The starting design is a 77-residue minibinder that lays its second helix across the target, a PadR N-terminal domain-containing transcription regulator from Pseudonocardiaceae.

Target sequence: MRDCEPRNFVRPCLLLLLGERPDHGYGLIERLRELCGADNDASGIYRALRNLERDGLVCSAWRTATPGPARRCYELTALGESVLADCAEGLRATRAAIDAFLGRYARDRAMARTAAQAPATPIYRI

Starting binder: SEDEDTPENRARRRGVRRLLRYLRRRYGDQAPEFLDELDVSVEFNPGGLPPEARAVLREWLAEKDPEALAYLDRLFQ

Along that helix, binder E33 and D36 hold target Y26, while binder E37 reaches among target Y46, W62, R72 and Y74. Farther on, binder V40, E43 and F44 meet the target helix carrying Y46, R47, R50 and N51. Binder F34 and L38, joined by V56 from helix 3, gather around target W62.

Every structure and binding outcome here comes from a computer model, and none has been measured. All mutations are in the binder, and each mutant is compared with the working design, meaning the best one so far.

## Mutant 1

Problem: What does E33->T, a shorter, neutral side chain in helix 2, do?

Solution: Predicted affinity decreases sharply. Binder E33 lies against target Y26, hydrogen-bonds to its backbone and forms a salt bridge with target R71. The mutant cannot be placed reliably, but threonine probably lacks the reach and charge for this job. E33 stays.

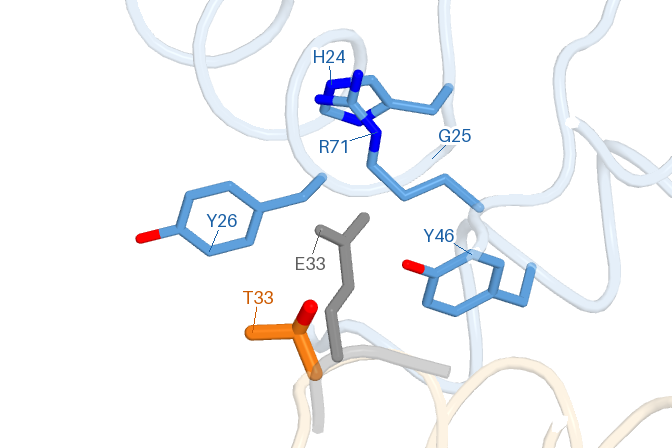
E33->T, with the old side chain in gray, the new one in orange and target residues, including Y26 and R71, in blue. Here and below, any dashes link polar atoms that lie close in one sampled model; only those that persist from model to model count as bonds in the text.

## Mutant 2

Problem: Suppose two helix 2 acids become hydrophobic, as in E33->V/D36->V. What follows?

Solution: The pair is computed to be unfavorable and is dropped. Binder D36 normally hydrogen-bonds to target Y26 and rests against target Y46. No dependable pose emerges, and although valine cannot reproduce the polar bonds of either side chain, we cannot divide the cost between them.

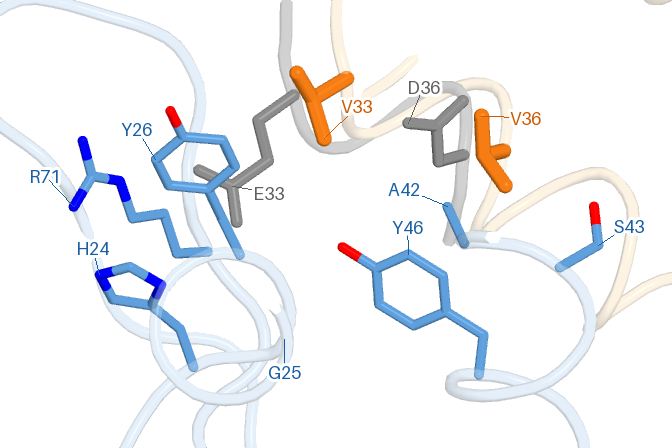
E33->V/D36->V near target Y26, Y46 and R71.

## Mutant 3

Problem: How does D3->E/K64->N, in an early loop and helix 3, fare?

Solution: Computed binding goes down, so neither mutation is kept. Neither position touches the target consistently, before or after. Binder D36 even gains contact with target A42, so the contacts do not explain this result.

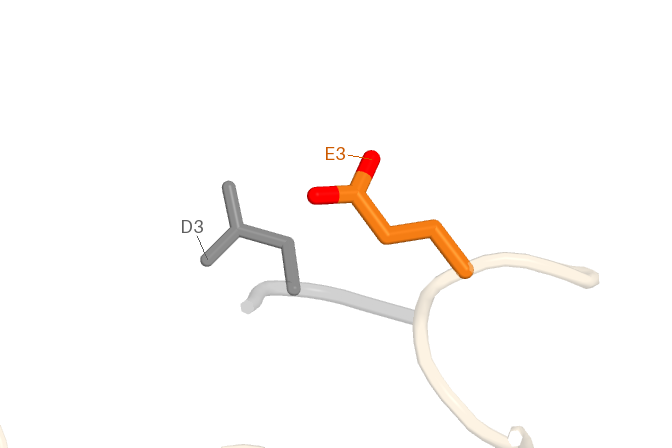
D3->E, with the old binder laid onto the new pose and no target residue near enough to draw.

## Mutant 4

Problem: What happens when E37->R reverses a charge in the middle of helix 2?

Solution: The mutant is predicted to bind far more weakly. Binder E37 sits against target Y46 and W62, pairs with target R72 and hydrogen-bonds to target Y74. The new arrangement is uncertain, but a long, positive side chain plausibly crowds this site and repels the target's arginine. We keep E37.

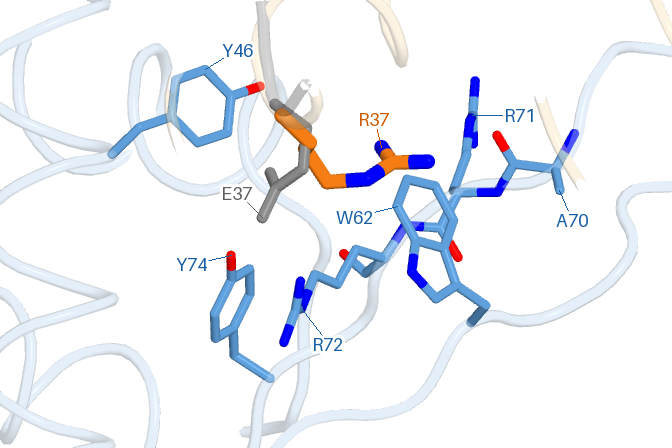
E37->R laid onto the earlier pose, among target Y46, W62, R72 and Y74.

## Mutant 5

Problem: D36->W/V56->Y adds aromatic rings to helices 2 and 3. Which way does the prediction move?

Solution: Predicted affinity decreases, and both are discarded. Binder W36 touches target Y26, A42, S43 and Y46 but loses aspartate's hydrogen bond to Y26. Binder Y56 meets target W62 and A70, just as valine does.

Elsewhere, binder V40 gains target R50, but binder E37 loses its salt bridge to target R72 and binder F44 leaves target R47. Added bulk may shift the binder, though neither mutation is tested alone.

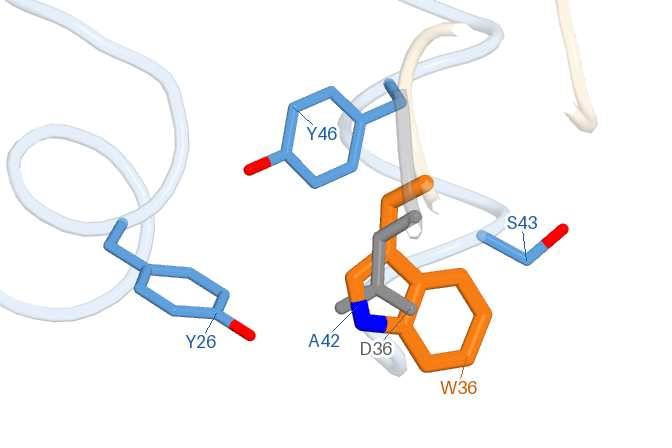
D36->W beside target Y26, A42, S43 and Y46.

## Mutant 6

Problem: What about another acid on helix 2, through V40->E?

Solution: This is predicted to weaken binding greatly, and the complex is poorly defined. Binder V40 presses against target Y46. Covering an aromatic ring suits a small hydrophobic group, whereas a carboxylate would probably pay heavily for shedding its water there. Valine remains.

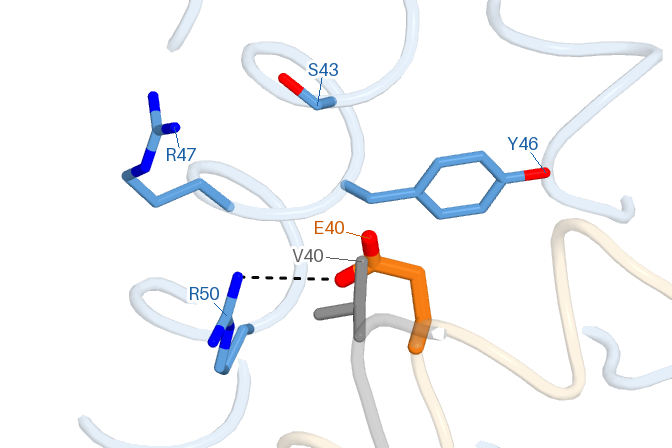
V40->E with target Y46, R47 and R50.

## Mutant 7

Problem: Where does E33->M/E43->H, toward opposite ends of helix 2, take us?

Solution: Computed binding goes down steeply, and the pair is set aside. In the working design, binder E33 pairs with target R71 and binder E43 with target R47. Methionine and histidine offer no negative charge, so both salt bridges are presumably lost, although there is no trustworthy pose to inspect.

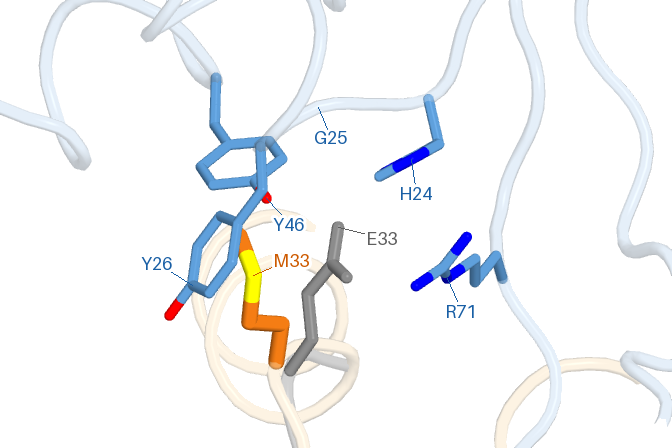
E33->M laid onto the earlier pose, near target Y26 and R71.

## Mutant 8

Problem: How does the shorter acid behave at position 40, in V40->D?

Solution: It too is computed to be strongly unfavorable, with no settled placement. Aspartate is close to valine in size, so the two acids together suggest that the patch against target Y46 prefers a nonpolar partner. Binder V40 is retained.

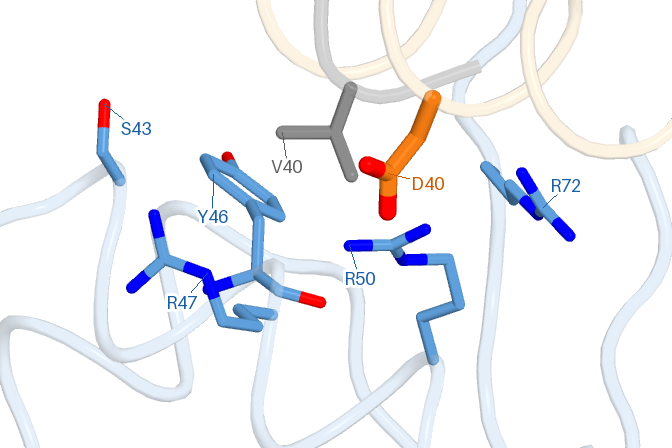
V40->D with target Y46, R47, R50 and R72.

## Mutant 9

Problem: What do you expect from E33->T/E52->I, which spans helices 2 and 3?

Solution: Predicted affinity decreases greatly, and neither is adopted. Binder E52 only grazes target W62, and the model cannot say where isoleucine ends up. Since E33->T is very costly alone, losing its bonds to target Y26 and R71 could account for the result.

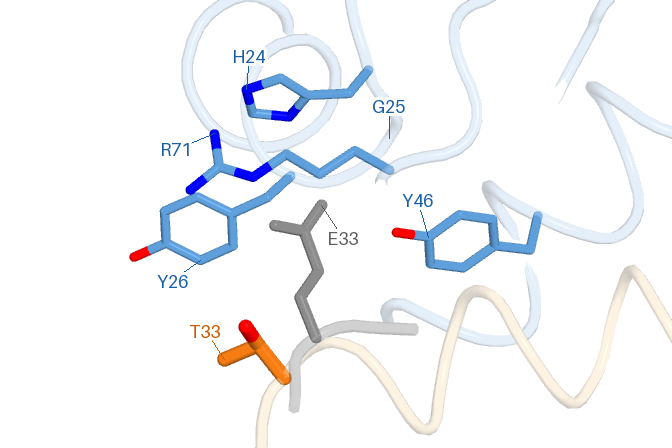
E33->T near target H24, Y26 and R71.

## Mutant 10

Problem: What does E43->H do by itself?

Solution: It is predicted to weaken binding severely, leaving the pose unresolved. Histidine is shorter than glutamate and mostly neutral, making it a poor partner for target R47. This isolated change suggests that the salt bridge from binder E43 matters in its own right, and E43 stays.

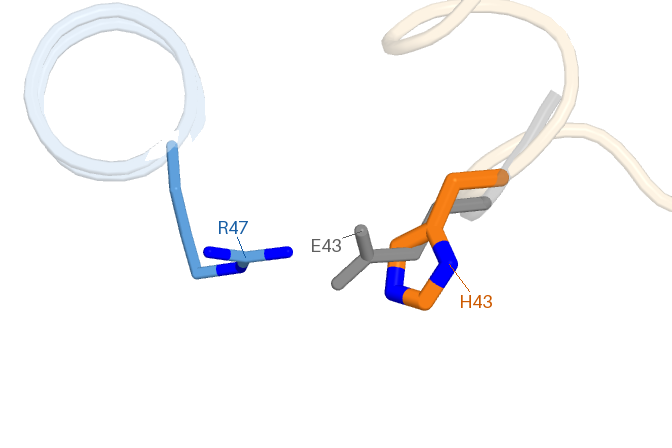
E43->H beside target R47.

## Mutant 11

Problem: D36->E/F44->M keeps one helix 2 residue acidic and another hydrophobic. What is the effect?

Solution: The mutant is predicted to bind much more weakly and is rejected. Without a reliable structure, we can only infer why. Glutamate may overshoot the hydrogen bond to target Y26, or methionine may poorly replace the flat ring that binder F44 lays against target R47, R50 and N51.

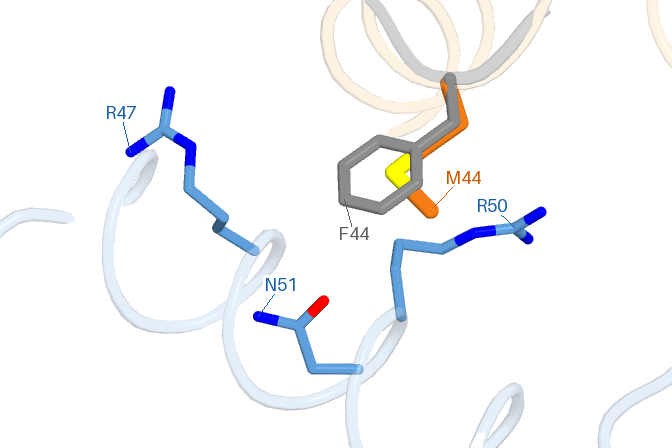
F44->M laid onto the earlier pose, with target R47, R50 and N51.

## Mutant 12

Problem: And if D36->N keeps the shape while removing the charge?

Solution: Computed binding goes far down, and the binder finds no convincing position. Asparagine can hydrogen-bond, but a carboxylate is the stronger acceptor for a tyrosine hydroxyl. That may be why target Y26 is better served by binder D36, which we keep.

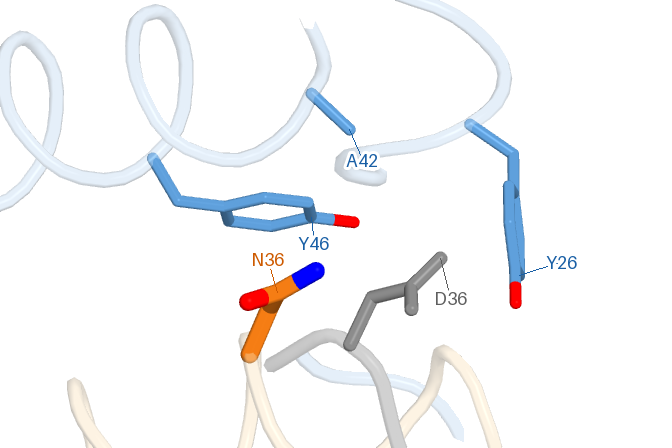
D36->N near target Y26, A42 and Y46.

## Mutant 13

Problem: What comes of adding a hydroxyl to helix 3 with A53->S?

Solution: The change is computed to be highly unfavorable, so alanine stays. Binder A53 merely brushes target W62, and the mutant's placement is uncertain. Serine is more polar and less suited to helices, but so light a contact does not explain so large a loss.

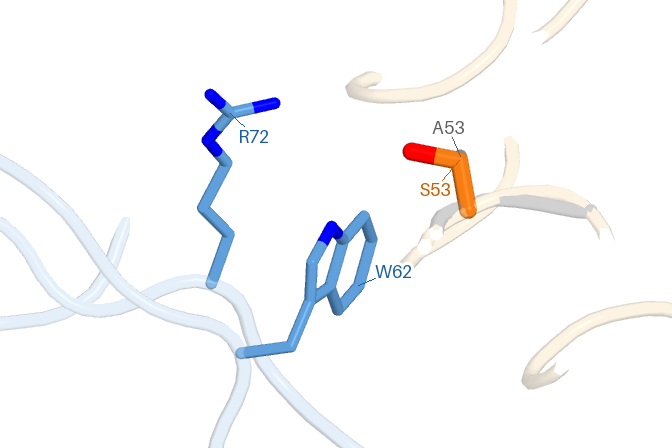
A53->S laid onto the earlier pose, near target W62 and R72.

## Mutant 14

Problem: Q30->E/V56->A adds an acid to helix 1 and trims a side chain in helix 3. What results?

Solution: Predicted affinity increases, and this becomes the working design. Binder position 30 has no lasting target contact in either form. Binder A56 still touches target W62 but gives up target A70.

Elsewhere, binder E33 gains contact with target H24 and a hydrogen bond to the backbone of target G25. Binder S41 now hydrogen-bonds to target R72, while binder P32 leaves target P69. The smaller residue may let helix 2 settle, or the added charge may suit this arginine-rich surface; we cannot credit either alone.

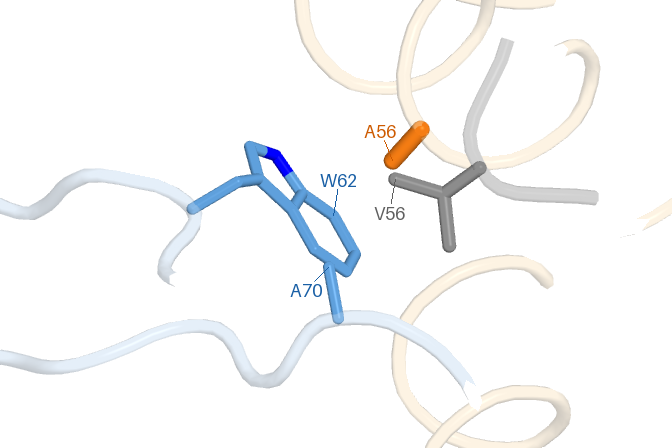
V56->A beside target W62 and A70.

## Mutant 15

Problem: How does the new working design respond to two positive charges, E33->K/A56->R?

Solution: It is predicted to bind far more weakly, and both are dropped. Binder E33 by now engages target H24, G25, Y26 and R71, while binder A56 rests on target W62. Lysine may repel target R71 and arginine may crowd the tryptophan, but no firm pose confirms either idea.

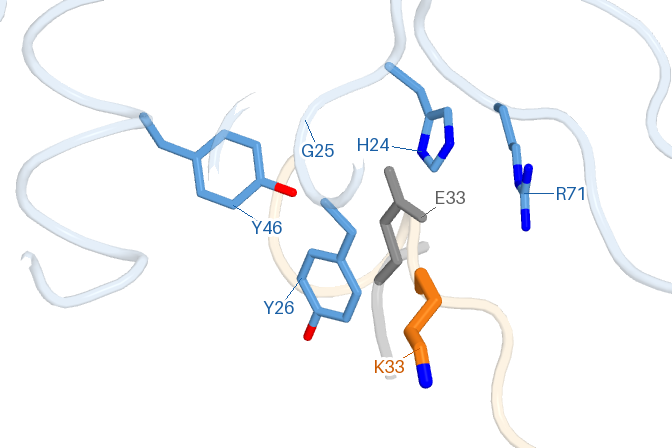
E33->K laid onto the earlier pose, among target H24, G25, Y26 and R71.

## Mutant 16

Problem: What happens when F34->I exchanges a helix 2 ring for a branched side chain?

Solution: This is predicted to strengthen binding, and I34 joins the working design. Like phenylalanine, it contacts target W62 and P69. Binder E37, however, trades its salt bridge with target R72 for one with target R50, adding a backbone hydrogen bond to that residue, and binder D36 gains packing against target Y26. The smaller side chain plausibly lets the helix seat differently.

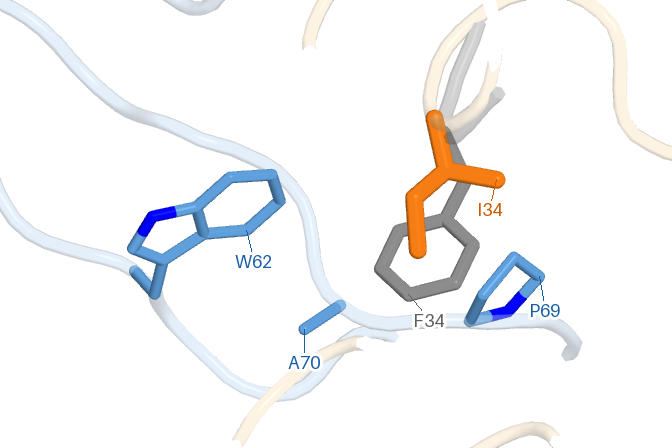
F34->I with target W62, P69 and A70.

## Mutant 17

Problem: What does A31->M/D36->V do, in helix 2 and the loop leading into it?

Solution: Computed binding goes down sharply, and the working design stands. Binder A31 touches target P69, whereas M31 makes a backbone hydrogen bond to target Y26. Binder V36 meets target Y26, A42 and Y46 without aspartate's hydrogen bond.

The neighbors rearrange too. Binder E33 gains target Y46, and binder P32 leaves target Y26. Binder E37 regains its salt bridge to target R72 but loses its backbone bond to target R50 and its packing on target Y74. Losing D36 is a plausible cause, though M31 may contribute.

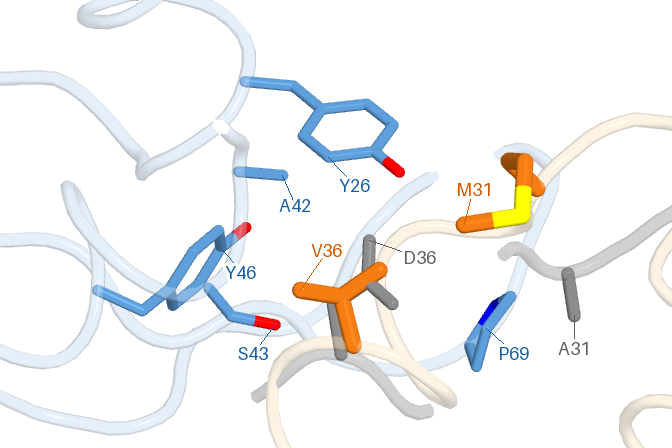
A31->M/D36->V near target Y26, A42, Y46 and P69.

## What the target wants

The best design carries Q30->E/F34->I/V56->A. It is predicted to bind much more tightly than the start, with a confidently modelled interface.

Final binder: SEDEDTPENRARRRGVRRLLRYLRRRYGDEAPEILDELDVSVEFNPGGLPPEARAALREWLAEKDPEALAYLDRLFQ

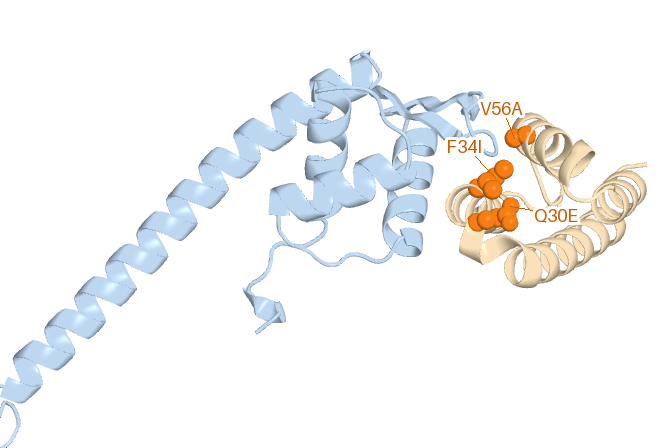
The final complex, with the target in pale blue, the binder in pale orange and side chains that differ from the start as orange spheres.

The predictions favor a helix that presents acids to the target's arginines and tyrosines. Binder E33 serves target R71 and the H24 to Y26 segment, binder D36 serves target Y26, binder E37 serves target R50 and Y74, and binder E43 serves target R47. Binder S41 adds hydrogen bonds to target R50 and R72.

Among these polar groups, they favor nonpolar packing: valine at binder position 40 against target Y46, and probably a ring at 44. Around target W62, they favor aliphatic side chains, namely binder I34, L38, A53 and A56, although A56 is supported only together with E30.

They argue against neutralizing or reversing the interface acids, placing an acid at binder position 40 or serine at 53, and, less certainly, adding bulk at 56.